Substitutions in a nanobody against a Bacillales luciferase domain-containing protein

A lone tryptophan sat in a loop of an otherwise mostly helical, glutamate-rich site on the target, a luciferase domain-containing protein from Bacillales. All structures and binding outcomes described here were computed, and none was measured.

Target sequence: MTGSGGTALTEELLTWDGVTKHPHRYGGIEFQLNGKEIGHLHGNRLFDLLSPKSERDRWIEEGKARPHHMYPDSNWVSVYLNSEQDVTHAVEIARYKFERMQE

Starting nanobody (VHH) sequence: EVQLVESGGGVVQPGGSLRLSCAASGSSIKDNLMAWYRQAPGKQRELVALIFSLGRTFSADSVKGRFTISRVNAKDTVYLQMNSLRPEDTALYYCYMLRLGGPPVGDYWGQGTLVTVSS

Residues were numbered sequentially along each chain, without an antibody numbering scheme. Each mutant was made from, and compared with, the working design, meaning the best binder up to that point.

1. R56D reversed the charge of Arg56 in CDR2, which lay against target Ala8 and formed a salt bridge with target Glu11. The mutant was far less likely to bind, by the model, and was dropped. It could not be placed reliably on the target, probably because aspartate replaced the attraction to Glu11 with repulsion.

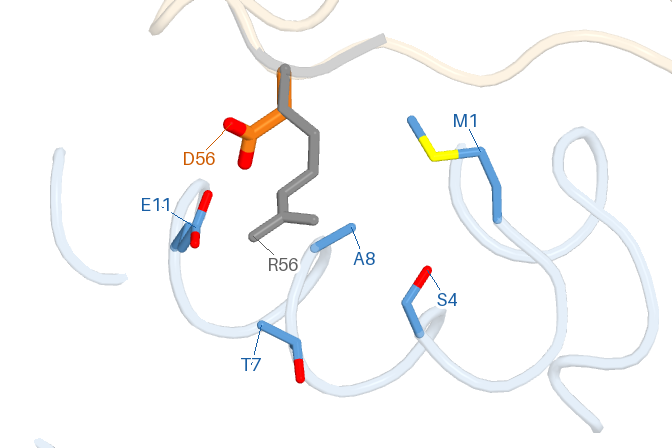
R56D laid onto the earlier design's pose, with the old side chain gray, the new one orange and target residues, including Ala8 and Glu11, blue. Dashes in these pictures mark polar contacts in a single prediction; the discussion ignores those that don't recur across predictions.

2. F52H/L98F changed CDR2 Phe52, which touched target Ala8, Glu12 and Val87, and CDR3 Leu98, which touched target Thr88, Val91 and Glu92. Predicted binding was much weaker, and no dependable complex emerged. Histidine may have been too polar for its partly nonpolar surroundings, or phenylalanine too bulky, but the effects could not be separated.

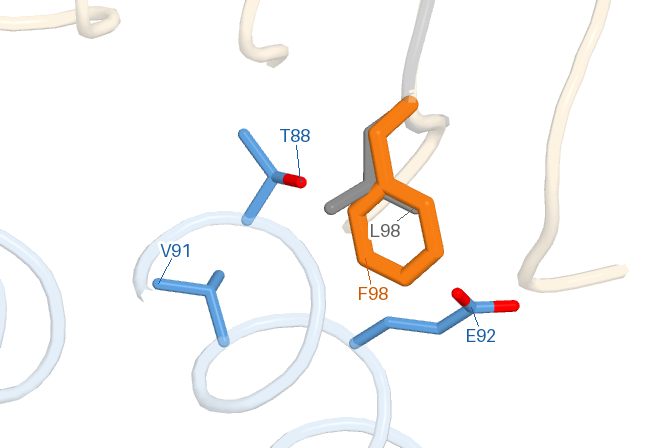
L98F overlaid on the earlier pose, with target Thr88, Val91 and Glu92.

3. K30R/D107S altered CDR1 Lys30, which had no stable target contact, and CDR3 Asp107, which formed a salt bridge with target Lys64 but also lay close to target Glu92. The mutant was superior by the score and became the working design. Arg30 likewise made no lasting contact, and Ser107 only grazed Glu92. Relieving repulsion between two carboxylates may have outweighed the lost salt bridge, although neither substitution was tested alone.

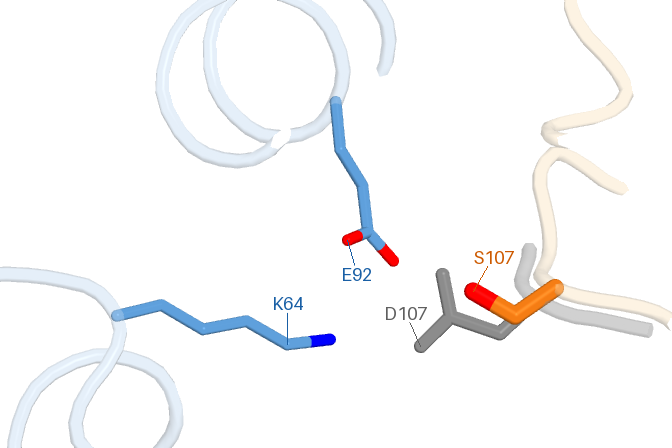
D107S with target Lys64 and Glu92.

4. D31R/P103H replaced CDR1 Asp31 and CDR3 Pro103, which were in marginal contact with target Glu12 and Glu99, respectively. The score was essentially unchanged, and the working design was kept. Both new side chains remained just as peripheral, which probably explained why a positive charge brought no benefit against this acidic site.

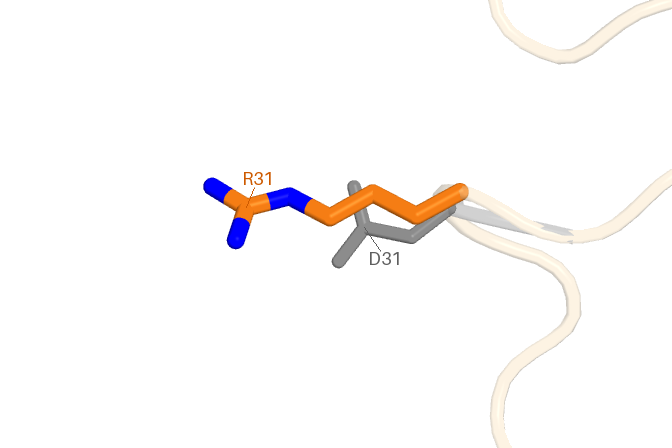
D31R, with no target residue near enough to be drawn.

5. L54N put an amide in place of CDR2 Leu54, which rested on target Thr15. The mutant was predicted to bind much more weakly. Asn54 only brushed target Glu11, Glu12 and Thr15. Leucine's nonpolar contact, perhaps with the threonine methyl group, appeared to be something a polar side chain of similar size could not replace.

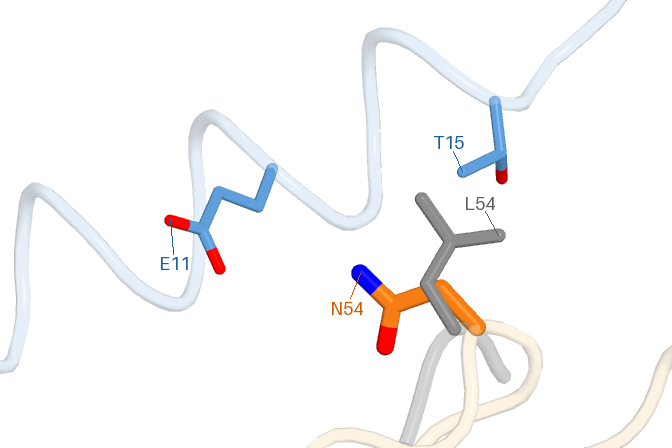
L54N with target Glu11 and Thr15.

6. S107Y enlarged CDR3 Ser107, which scarcely reached target Glu92. By the score, the mutant was far inferior. Its position on the target was uncertain, so no new contacts could be assigned. An aromatic ring may have needed more room than either serine or aspartate had required there.

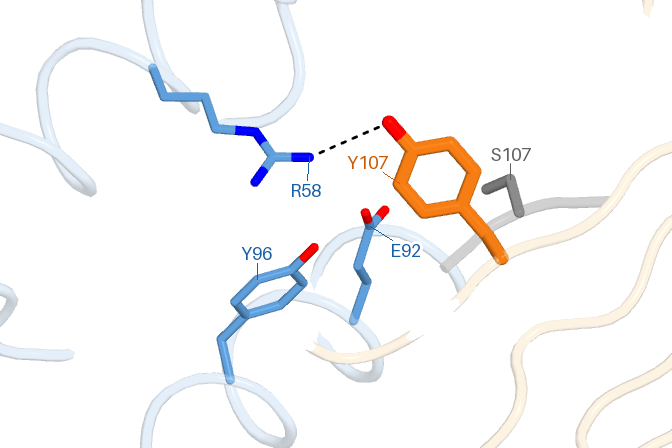
S107Y with target Arg58, Glu92 and Tyr96.

7. L33N/V105T changed CDR1 Leu33, then resting on target Thr88, and CDR3 Val105, which lay against target Arg95 and Tyr96 and made a backbone hydrogen bond to the latter. The model rated binding much less likely and gave no reliable arrangement. Both substitutions made a nonpolar contact polar, and either could have raised the cost of shedding water at the interface.

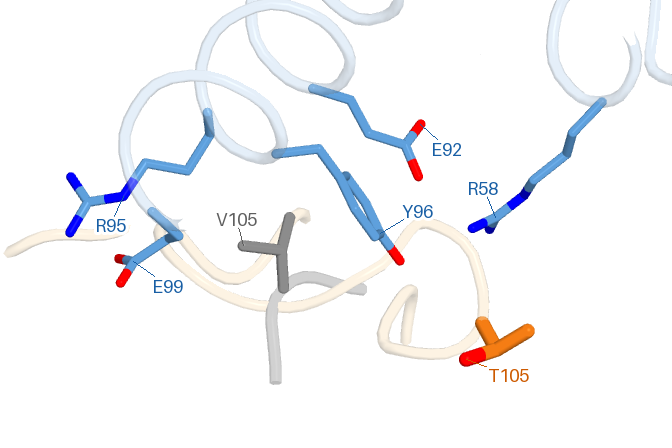
V105T overlaid on the earlier pose, near target Arg95, Tyr96 and Glu99.

8. G102A added a methyl group to CDR3 Gly102, which lightly touched target Arg95 and Glu99. This mutant was predicted to bind more tightly and was carried forward. Ala102 had no persistent target contact, but binder Val105 gained a backbone hydrogen bond to target Glu99. The benefit was probably indirect, with the less flexible alanine favoring a loop shape suited to that bond.

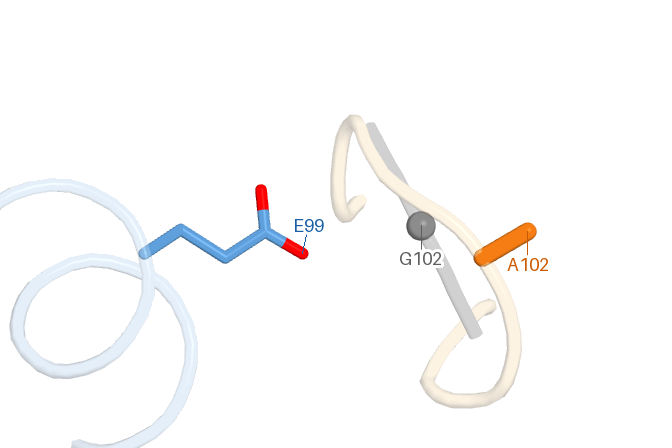
G102A with target Glu99.

9. F52P/G106F replaced CDR2 Phe52, which covered target Ala8, Glu12 and Val87, and CDR3 Gly106, which had no regular target partner. The result was far inferior by the score, with no trustworthy binding mode. Proline removed a large contact surface and restricted the backbone, while phenylalanine may have distorted CDR3. Either could have accounted for the loss.

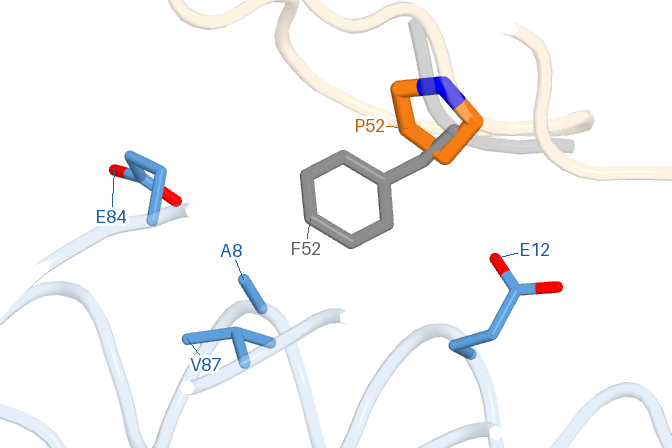
F52P overlaid on the earlier pose, with target Ala8, Glu12, Glu84 and Val87.

10. S53F exchanged CDR2 Ser53, which hydrogen-bonded to target Glu12 through both backbone and side chain. Much weaker binding was predicted, and the complex could not be modelled with confidence. Phenylalanine had no hydroxyl to offer the carboxylate, and its bulk probably disrupted the backbone bond too.

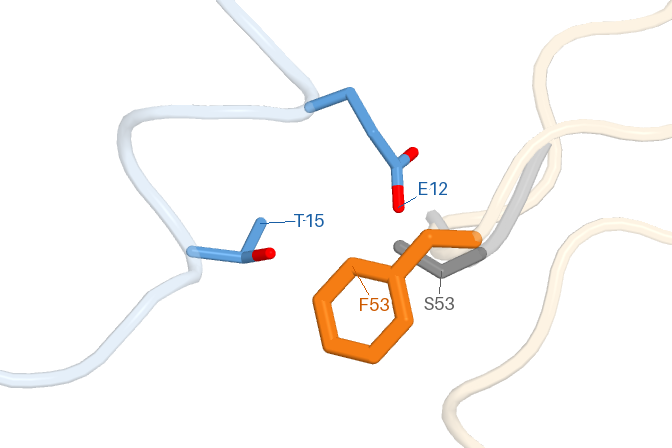
S53F overlaid on the earlier pose, with target Glu12 and Thr15.

11. F58L shortened CDR2 Phe58, which leaned on target Glu84. The mutant was more likely to bind, by the model, and became the working design. Leu58 kept the Glu84 contact, and in CDR3, Pro103 settled against target Glu99. A small shift in the nanobody's seating was possible, but the local contacts did not explain the gain.

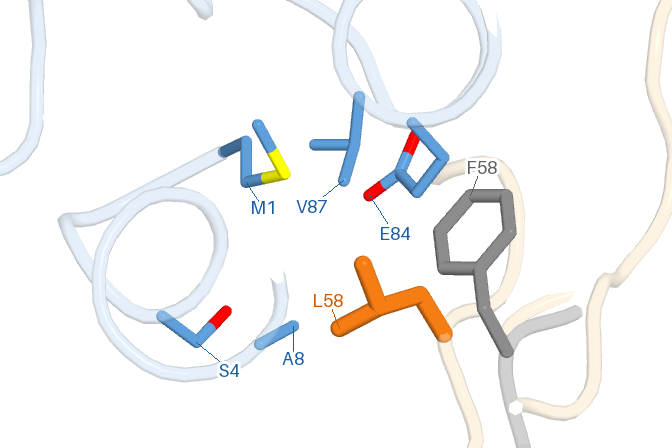
F58L with target Met1, Ala8, Glu84 and Val87.

12. L50H/S59R changed two CDR2 residues near target Glu84: Leu50, which pressed against it, and Ser59, which only skimmed it. The pair was far inferior by the score and yielded no well-defined complex. Histidine may have fitted poorly in place of a nonpolar contact, or arginine may have crowded its neighbors despite its complementary charge.

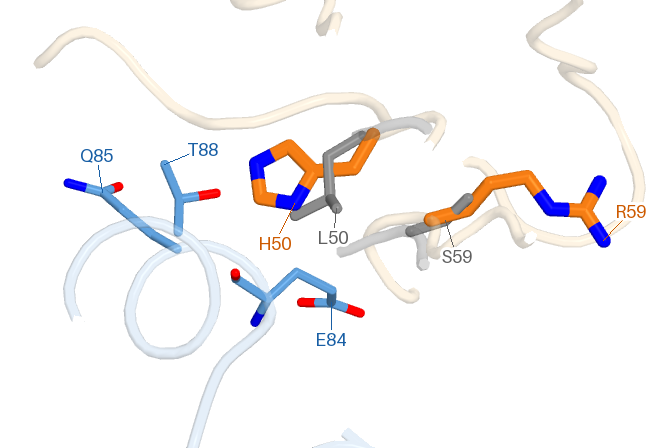
L50H/S59R with target Glu84, Gln85 and Thr88.

13. S59K altered only binder Ser59, at the fringe of target Glu84. The mutant was predicted to bind more weakly and was set aside. Lys59 hardly touched Glu84 and formed no salt bridge. Binder Leu58 gained contact with target Ala8, but binder Leu50 lost its contact with Glu84, suggesting that a long basic side chain disturbed the nearby packing.

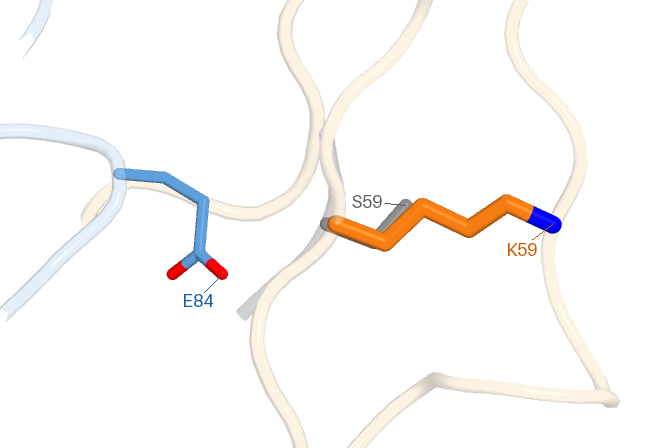
S59K with target Glu84.

14. S53T added a methyl group to binder Ser53, the hydrogen-bond partner of target Glu12. By the model, binding was about as likely as before, and serine was retained. Thr53 preserved the backbone and side-chain bonds and also packed against Glu12. A small hydroxyl-bearing residue seemed sufficient, with the extra contact adding little.

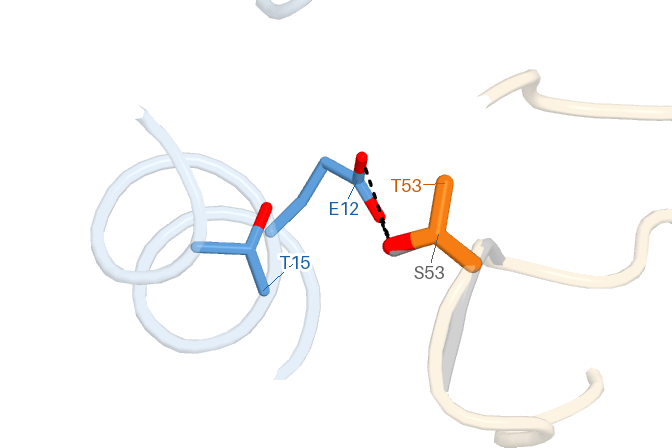
S53T with target Glu12 and Thr15.

15. F52L/L58Y replaced binder Phe52, in contact with target Ala8, Glu12 and Val87, and binder Leu58, in contact with target Glu84. The combination proved superior by the score, and both substitutions were carried forward. Leu52 kept only Ala8, whereas Tyr58 spanned target Met1, Ala8 and Glu84. Binder Arg56 left Ala8, and binder Asp61 no longer lay near the like-charged Glu84. The tyrosine's wider reach and the reduced repulsion may both have helped, but neither substitution could be credited alone.

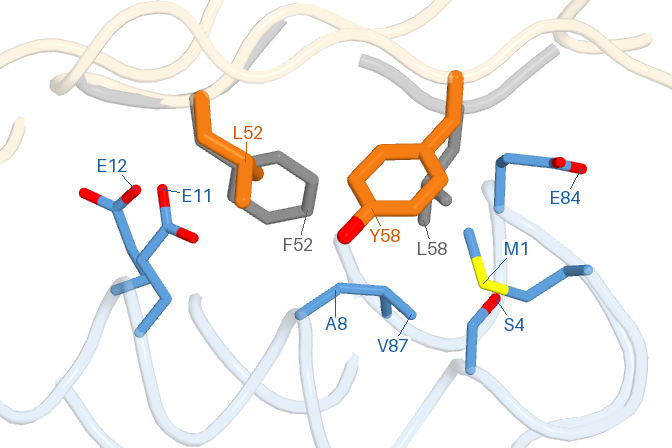
F52L/L58Y with target Met1, Ala8, Glu12, Glu84 and Val87.

16. Y58M/L100F changed binder Tyr58, which touched target Met1, Ala8 and Glu84, and CDR3 Leu100, which touched target Glu12, Val91 and Arg95 and made a backbone hydrogen bond to Arg95. The model judged this mutant less likely to bind. Met58 kept the tyrosine's partners and added target Val87. Phe100 reached target Trp16 but lost Glu12 and the hydrogen bond, while several contacts shifted elsewhere. The ring may have displaced the CDR3 backbone, though a cost from methionine could not be excluded.

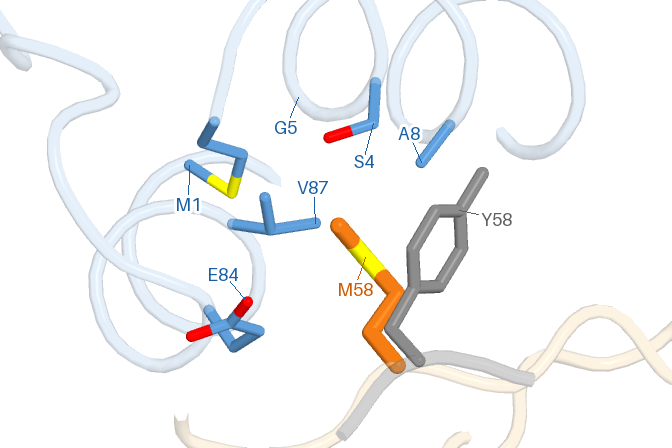
Y58M with target Met1, Ala8, Glu84 and Val87.

17. L52A/Y58L trimmed binder Leu52, which rested on target Ala8, and binder Tyr58, which bridged target Met1, Ala8 and Glu84. Predicted binding weakened sharply. Ala52 merely grazed target Glu12, and Leu58 did not reach Met1. Binder Leu33 and Leu50 lost target Val91 and Thr88, respectively, and binder Asp61 again approached Glu84. Shrinking both side chains probably left too little bulk to seat CDR2 well.

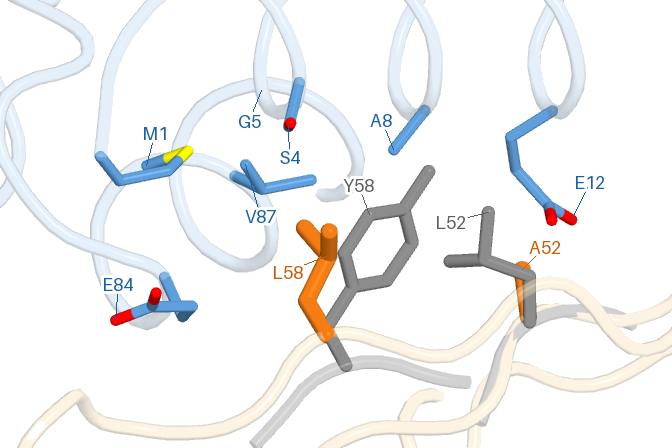
L52A/Y58L with target Met1, Ala8, Glu12 and Glu84.

18. Y58D/V105K placed charges at binder Tyr58, which contacted target Met1, Ala8 and Glu84, and binder Val105, which contacted target Arg95, Tyr96 and Glu99 and bonded to Glu99 through its backbone. The mutant was far less likely to bind, by the model, and had no settled orientation. Aspartate may have been repelled by Glu84, and lysine by Arg95, in addition to the loss of compact or aromatic packing.

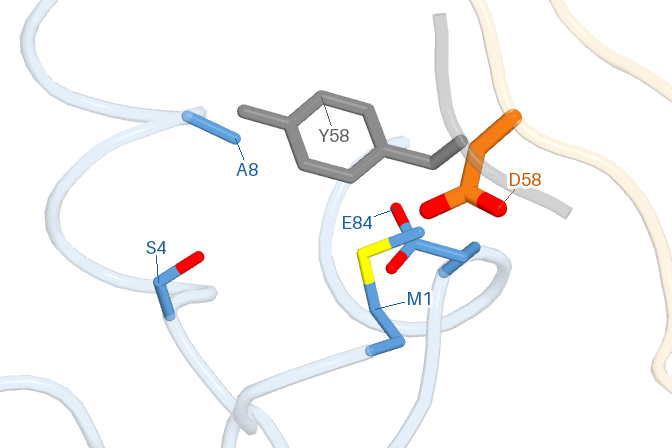
Y58D with target Met1, Ser4, Ala8 and Glu84.

19. L100Y/V105H introduced rings at two CDR3 positions. Leu100 lay against target Glu12, Val91 and Arg95, and Val105 against target Arg95, Tyr96 and Glu99, with backbone hydrogen bonds to Arg95 and Glu99, respectively. The mutant was far inferior by the score. Tyr100 reached target Trp16 and hydrogen-bonded to Glu12, His105 bonded to Glu99, and binder Tyr37 bonded to target Thr88. However, both backbone bonds disappeared, as did the packing of position 105 against Arg95 and Tyr96. The new polar contacts apparently did not compensate.

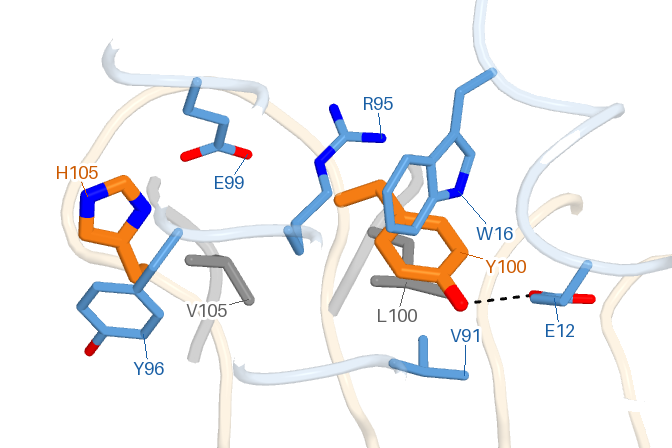
L100Y/V105H with target Glu12, Trp16, Val91, Arg95, Tyr96 and Glu99.

The best design overall was mutant 15, which carried K30R/F52L/F58Y/G102A/D107S relative to the start. It was predicted to bind far more tightly than the starting nanobody, and its interface was modelled with confidence.

Final sequence: EVQLVESGGGVVQPGGSLRLSCAASGSSIRDNLMAWYRQAPGKQRELVALILSLGRTYSADSVKGRFTISRVNAKDTVYLQMNSLRPEDTALYYCYMLRLGAPPVGSYWGQGTLVTVSS

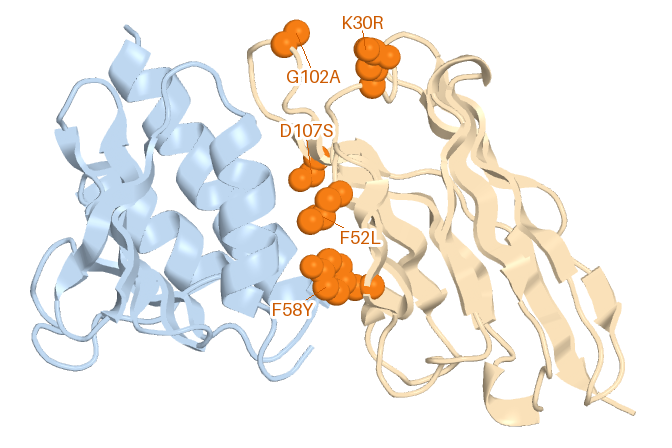
The whole final complex, with the target pale blue, the binder pale orange and the side chains that differ from the start as orange spheres.

Taken together, the predictions favored a largely nonpolar binding face with a few well-placed polar groups. In CDR2, they favored arginine at 56 for the salt bridge to target Glu11, serine or threonine at 53 for hydrogen bonds to target Glu12, and leucine at 54 against target Thr15. Leu52 with Tyr58 was the best binder pairing tried over target Met1, Ala8 and Glu84. Binder Leu33, Leu50 and Leu98 covered the target helix from Glu84 to Glu92, while binder Leu100 and Val105 combined aliphatic packing with backbone bonds to target Arg95 and Glu99. These five residues were changed only in pairs, so their individual requirements were less certain. Elsewhere in CDR3, the model preferred alanine at 102 and appeared to prefer a small, neutral residue at 107.

The predictions disfavored acidic binder residues beside the target's glutamates, bulky rings at 53 or 107, long basic side chains at 59, and mutants that made nonpolar contacts polar. Adding positive charge was not a dependable route to improvement, despite the acidic site. Nor were new contacts with target Trp16 enough to improve predicted binding when CDR3 lost backbone hydrogen bonds at the same time.